# Side-chain swaps in a minibinder against an ArsR/SmtB family transcription factor

The target was a bacterial ArsR/SmtB family transcription factor.

Target sequence: MKKSIVKNEDVLDEVALSISERDVELISSALTSPRRLQILKDVGAASGPYACTAISQSLQISAATLSYHIKELERAGLVEVIRDGKFMLLTLKREVLRAYAGYLSGF

Starting binder sequence: MRGKLIELRSFFRGIRALAEAKGDDDMVEFAGFVLGDIRKAMAVVKSDTPQQTRNEIREALDASIGFAEDPEIKARAQAFKAKILN

Predicted structure:
């Protein structure tokens, strides 16, 4: 019975346990770009996996430039990339963002 | 402009092959996106200005330099950038 009763404590522990100093460095670096922030906002507003072609059109950037930014976001653990043939879809890893925000707010 | 895109295409086909040989899947995928951009650019009847094309070429090569972990790929991208943006 411990797991179900301890869920609220596990959520608090989960936030405290889910992020290293290295993760913080990677996330902070990824977030210095206004372009990458906008990508995160667009992906986060979508109701499901979001197509990279839609992002490149909306931001008026090349597929190659977008691919570079997506790689930086992926290295930071902020997005998951789903490669479906020639297409790339993104989902936001919200638990990572929550852990990062918790880290910052705990100062 | 079209001549520079042909050179860029040849360069990134070579980079993709080299990245495949080195097992650098990320660089293979990136080169594929660049080649796709070039294909679109070559299909457009009314294209960007020469300056816009040069800017896009510079950005792709700068991204390659920053993206590649392999020193040979970096060096090739740097040398090609100096050559094509003269």
């Amino acid at each position: 019975m411990k797991k179900s009763i301890v869920k609220n404590e596990d959520v608090l522990d989960e936030v405290a346990l889910s992020i290293s100093e290295r993760d913080v460095e990677l996330i902070s670096s990824a977030l210095t770009s206004p372009r990458r922030l906008q990508i995160l906002k667009d992906v986060g507003a979508a109701s499901g996996p979001y197509a990279c072609t839609a992002i490149s059109q909306s931001l008026q950037i090349s597929a190659a430039t977008l691919s570079y930014h997506i790689k930086e976001l992926e290295r930071a653990g902020l997005v998951e990339v789903i490669r479906d043939g020639k297409f790339m879809l993104l989902t936001l890893k919200r638990e990572v963002l929550r852990a990062y925000a918790g880290y910052l707010s705990g100062f | 402009m079209r001549g520079k895109l042909i050179e860029l295409r040849s360069f990134f086909r070579g980079i993709r092959a080299l990245a495949e040989a080195k097992g650098d899947d990320d660089m293979v995928e990136f080169a594929g996106f660049v080649l796709g951009d070039i294909r679109k650019a070559m299909a457009v009847v009314k294209s960007d200005t020469p300056q816009q094309t040069r800017n896009e070429i510079r950005e792709a090569l700068d991204a390659s330099i920053g993206f590649a972990e392999d020193p040979e790929i970096k060096a090739r991208a740097q040398a090609f950038k100096a050559k094509i943006l003269n």

All structures and outcomes came from comparing computationally predicted complexes, and none was measured.

## Glu69Asp

The first swap shortened Glu69, in a binder loop. Its contacts were unknown, because the starting design could not be placed reliably on the target. In essence, Glu69Asp pushed predicted binding upward, and this design became the template, the best so far and the base for further swaps. Asp69 formed salt bridges with target Lys71 and Arg75, suggesting that the shorter side chain held its charge in a better position between them.

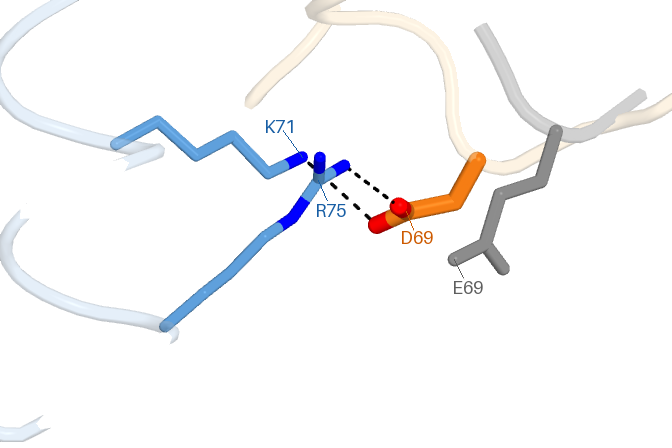
Glu69Asp with target Lys71 and Arg75, showing the old side chain in gray, the new one in orange and target residues in blue. These views use one predicted model apiece and draw its polar contacts as dashes; the text goes by what most predictions agree on, which may be fewer bonds.

## Phe67Pro

Phe67, in binder helix 3, lay against target Ser67, Tyr68 and Lys71, and its backbone hydrogen-bonded to target Lys71 and Arg75. Proline appeared to leave predicted affinity far lower. No reliable pose emerged, plausibly because proline both removed the aromatic surface and distorted the helix.

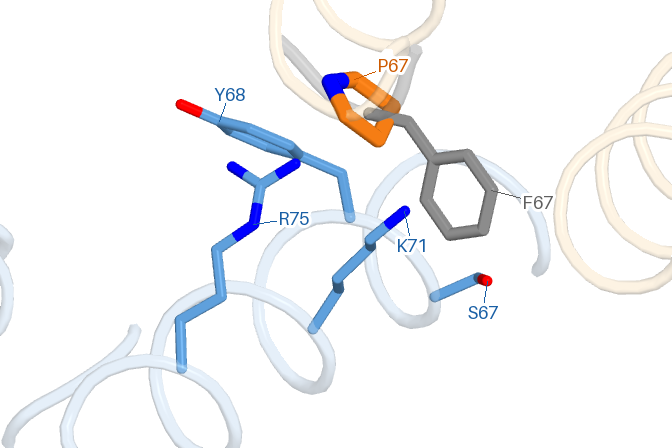
Phe67Pro overlaid on the template's pose, with target Ser67, Tyr68, Lys71 and Arg75.

## Gly66Met

Gly66, also in binder helix 3, only grazed target Tyr68, Glu72 and Arg75. Much weaker binding was computed for Gly66Met. The binder's position became uncertain, perhaps because its helix passed too close to the target to admit a long side chain.

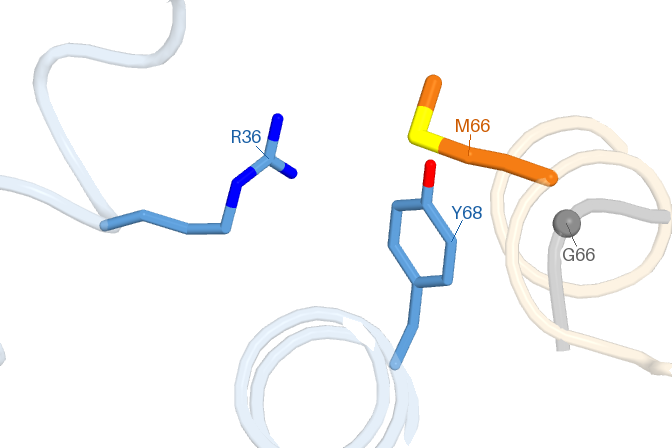
Gly66Met overlaid on the template's pose, with target Arg36 and Tyr68.

## Asp37Trp

Asp37, in binder helix 2, hydrogen-bonded to the backbone of target Ala63 and Ala64. Applied to the template, Asp37Trp was predicted to be highly detrimental to binding. The design had no dependable pose. Aspartate probably capped the start of the target helix by accepting hydrogen bonds from exposed amides, which tryptophan could not do.

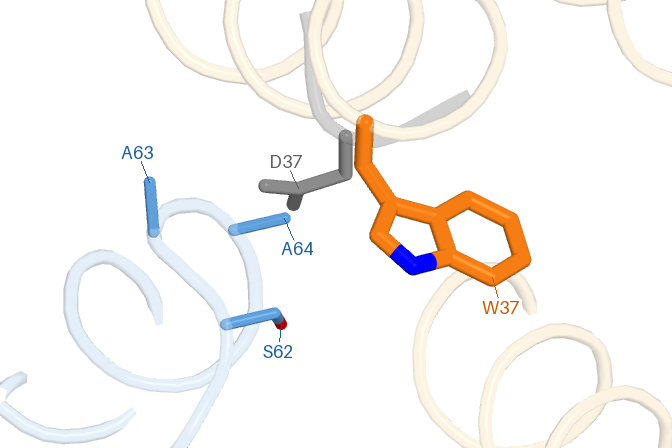
Asp37Trp overlaid on the template's pose, with target Ser62, Ala63 and Ala64.

## Gly66Lys

Lysine replaced binder Gly66, which lightly brushed target Tyr68, Glu72 and Arg75. Owing to this swap, the modelled interaction was severely undermined. The binder could not be placed with confidence. Repulsion from target Arg75 may have contributed, but the similar result with uncharged methionine pointed to crowding.

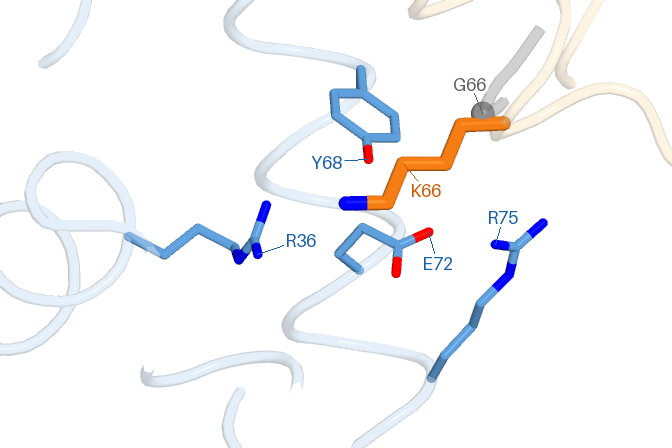
Gly66Lys overlaid on the template's pose, with target Arg36, Tyr68, Glu72 and Arg75.

## Phe30His

Phe30, in binder helix 2, rested on target Ala64 and Ser67. Put simply, Phe30His drove predicted binding sharply upward, and it joined Asp69 in the template. His30 still touched target Ala64 and added a hydrogen bond to target Ser67, whose hydroxyl probably suited a polar ring. Elsewhere, binder Glu59 gained hydrogen bonds to target Ser62 and Thr65 and packed against the latter, while binder Phe33 lost contact with target Ala64.

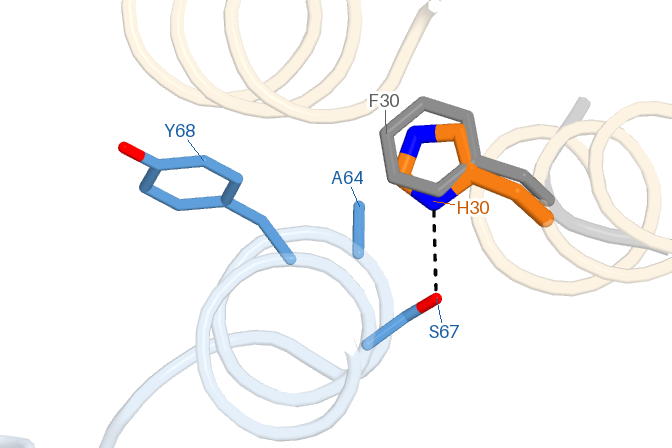
Phe30His with target Ala64, Ser67 and Tyr68.

## Asp37Leu

In the updated template, binder Asp37 bonded to the backbone of target Ala63 and Ala64 and also leaned on the former. Leucine seemed to leave modelled affinity much lower. No trustworthy pose remained, presumably because leucine, although similar in shape, had no side-chain oxygens to accept those bonds.

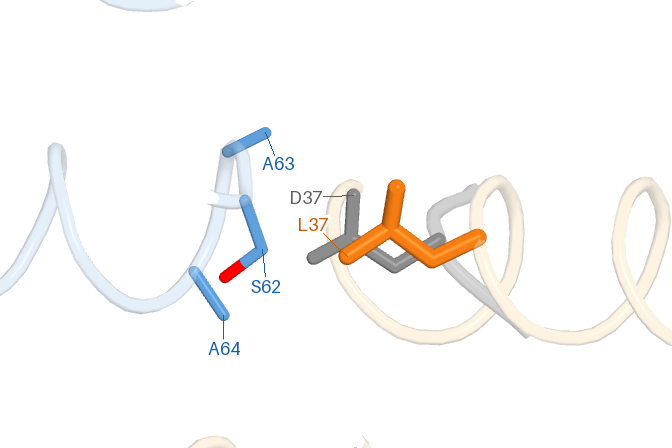
Asp37Leu overlaid on the template's pose, with target Ser62, Ala63 and Ala64.

## Glu29Trp

Glu29, in binder helix 2, formed a salt bridge with target Arg83. The computation for Glu29Trp gave essentially unaltered binding, so the template kept glutamate. Trp29 lay against target Arg83, and binder Asp26 took up a salt bridge with that arginine, possibly compensating. Binder Asp26 also came near the like-charged target Glu74, and binder Val34 lost contact with target Ala64.

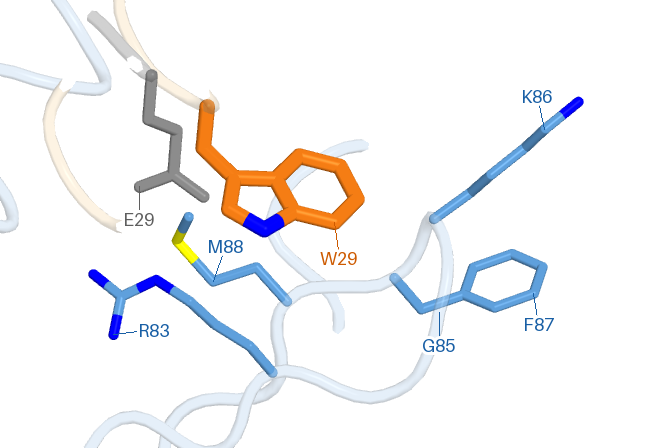
Glu29Trp with target Arg83, Gly85, Lys86, Phe87 and Met88.

## His30Leu

Binder His30 touched target Ala64 and hydrogen-bonded to target Ser67. In this binder, His30Leu was predicted to be very harmful to binding. The pose became unreliable. Because phenylalanine had supported a pose without the hydrogen bond, the flat ring probably mattered as well as the polarity.

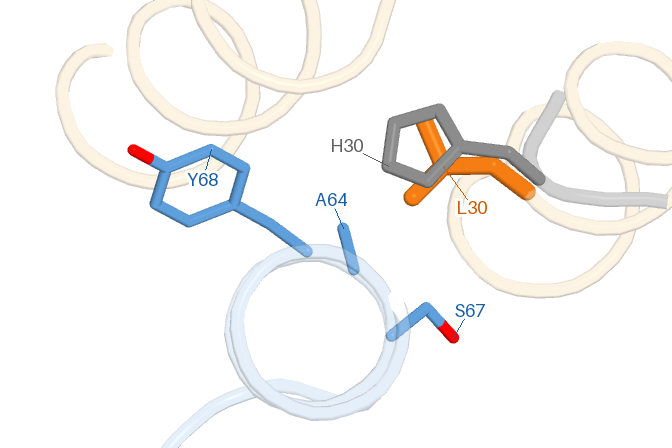
His30Leu with target Ala64, Ser67 and Tyr68.

## Asp37Tyr

Tyrosine replaced binder Asp37, the hydrogen-bond partner of the target backbone at Ala63 and Ala64. As a result, the predicted interaction was greatly weakened. No convincing placement was found, and the tyrosine hydroxyl likely sat too far out to stand in for the carboxylate.

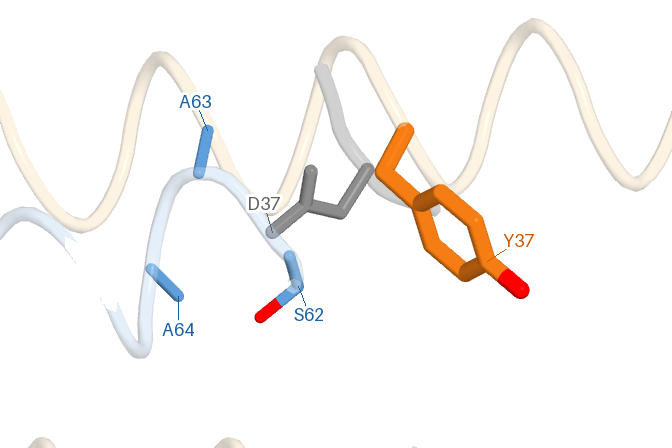
Asp37Tyr overlaid on the template's pose, with target Ser62, Ala63 and Ala64.

## Phe33Ala

Phe33, in binder helix 2, covered target Ala63, Ser67 and Met88. Basically, Phe33Ala moved predicted binding neither up nor down, and it was not carried forward. Ala33 reached only target Ala63, and binder Glu59 lost its bond to target Ser62. These losses may have been offset as binder Asp26 formed a salt bridge with target Arg83 and binder His30 settled against target Ser67.

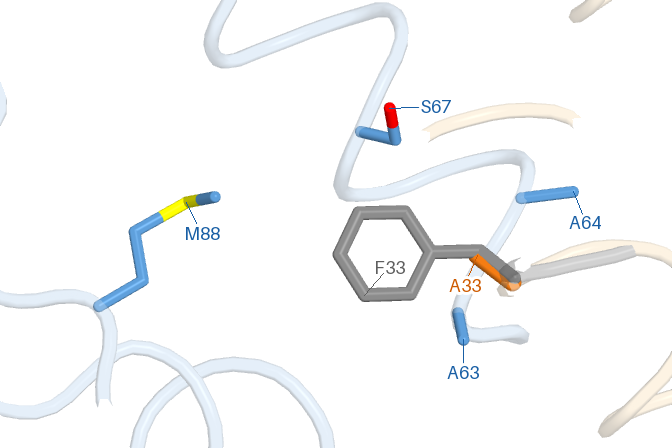
Phe33Ala with target Ala63, Ala64, Ser67 and Met88.

## Asp37Phe

This design put phenylalanine where binder Asp37 met the backbone of target Ala63 and Ala64. The swap appeared to leave computed affinity far below the template's. The pose was again uncertain, consistent with a need for a compact hydrogen-bond acceptor here.

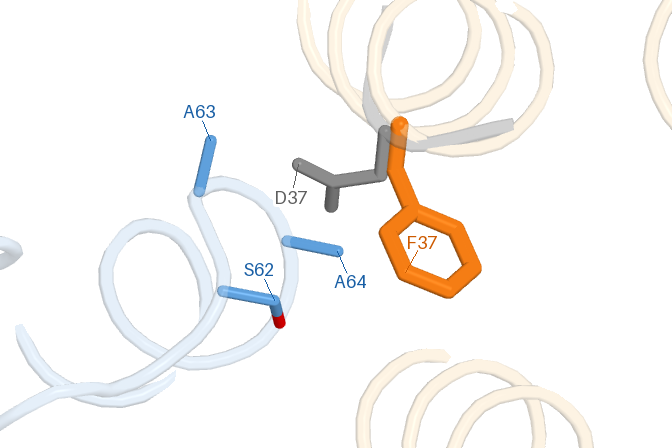
Asp37Phe overlaid on the template's pose, with target Ser62, Ala63 and Ala64.

## Glu59Asp

Glu59, in binder helix 3, hydrogen-bonded to target Ser62 and Thr65 and rested against the threonine. Roughly unchanged binding was computed for Glu59Asp, and the template stood. The shorter Asp59 only skimmed target Thr65, suggesting that the lost bonds had contributed little.

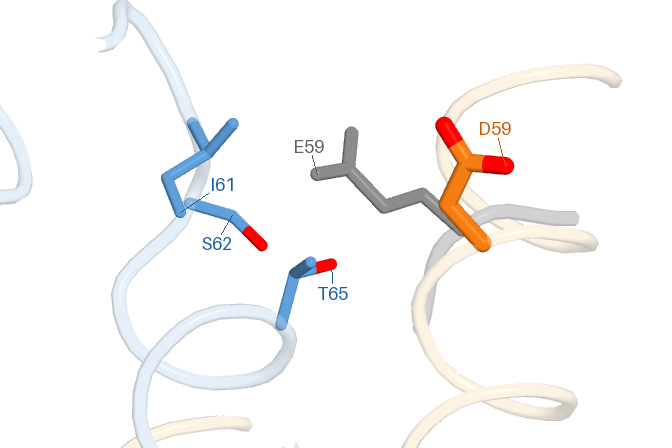
Glu59Asp with target Ile61, Ser62 and Thr65.

## Asn55Asp

Asn55, in binder helix 3, had no lasting contact with the target. Applied to the template, Asn55Asp was predicted to be neutral for binding, and it was not retained. Asp55 likewise found no steady partner, which probably explained why the added charge mattered little.

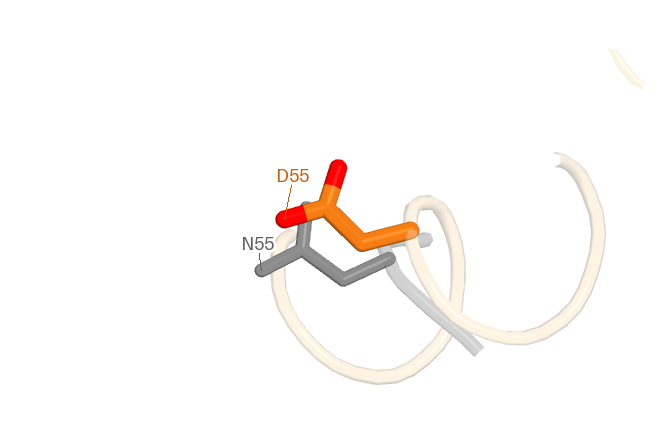
Asn55Asp, with no target residue near enough to be drawn.

## Phe67Ala

Alanine replaced binder Phe67, which lay across target Ser67, Tyr68 and Lys71. Because of this swap, the modelled interaction was heavily undermined. The binder had no well-defined placement. Since alanine suits helices, loss of the ring was the simplest explanation for both this design and the proline one.

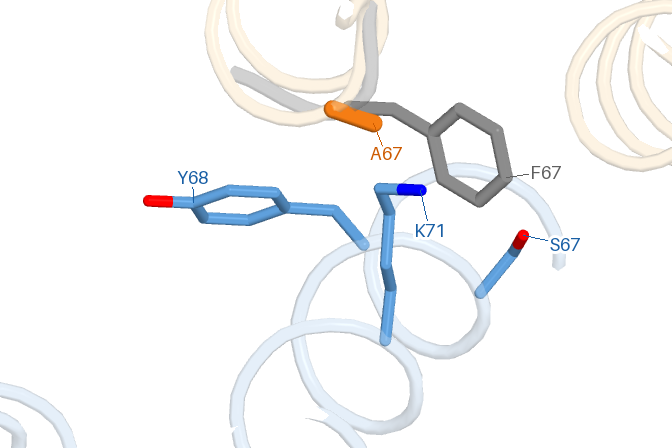
Phe67Ala overlaid on the template's pose, with target Ser67, Tyr68 and Lys71.

## Val34Phe

Val34, in binder helix 2, sat against target Ala64. In short, Val34Phe pushed predicted binding steeply downward. The design lacked a reliable pose, perhaps because the ring overfilled the space around that alanine.

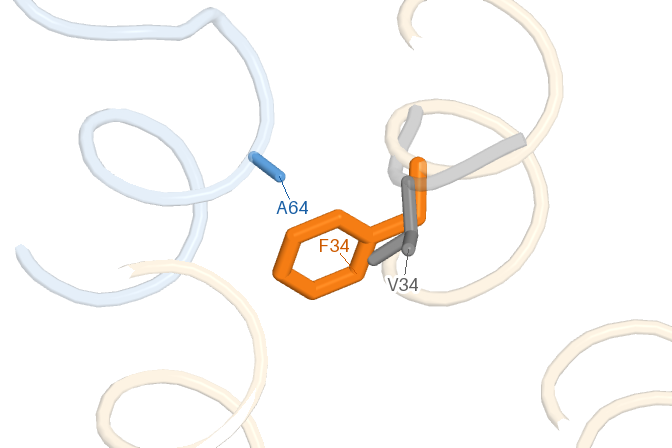
Val34Phe with target Ala64.

## Asp48Lys

This swap reversed the charge of Asp48, a binder loop residue with no persistent target contact. Asp48Lys seemed to leave predicted affinity higher, and the design became the template. Lys48 made no steady contact either, and binder Glu59 lost its hydrogen bond to target Ser62, so the contacts did not explain the gain.

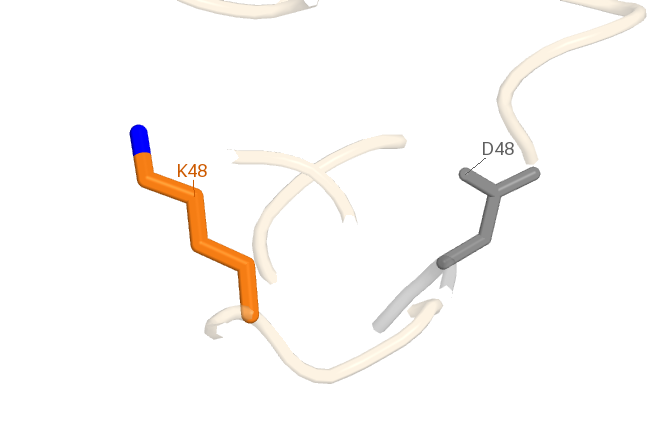
Asp48Lys, with the earlier binder overlaid on the new pose and no target residue near enough to be drawn.

## Glu69Asp, Phe30His and Asp48Lys together

The best design overall carried these three swaps. Its predicted binding ranked far above that of the starting design, and its interface was modelled with confidence.

Final binder sequence: MRGKLIELRSFFRGIRALAEAKGDDDMVEHAGFVLGDIRKAMAVVKSKTPQQTRNEIREALDASIGFADDPEIKARAQAFKAKILN

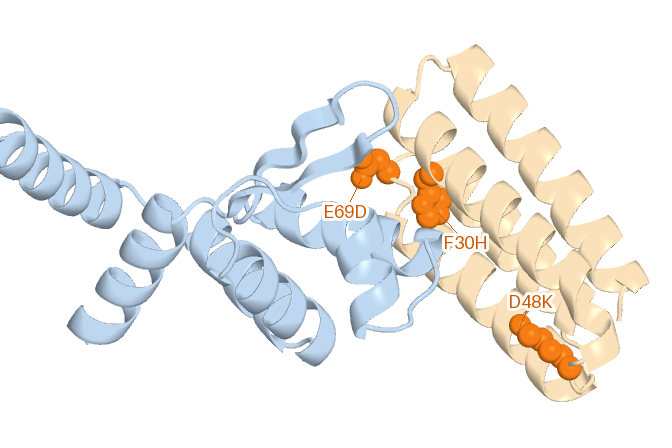
The whole final complex, with the target in pale blue, the binder in pale orange and side chains that differ from the start as orange spheres.

The predictions favored a binder that gripped the target helix running from Ala63 to Arg75. On binder helix 2, they favored aspartate at 37 for the backbone of target Ala63 and Ala64, a polar histidine ring at 30 for target Ser67, and a compact valine at 34 against target Ala64. Further along the binder, they favored glycine at 66, an aromatic ring at 67 against target Ser67 and Lys71, and a short acid at 69 for target Lys71 and Arg75. Lysine at binder position 48 was preferred for no evident structural reason, while positions 29, 33, 55 and 59 each tolerated the swap tried. The predictions argued against hydrophobic or aromatic residues at binder position 37, added bulk at 34 or 66, and removal of the ring at 30 or 67.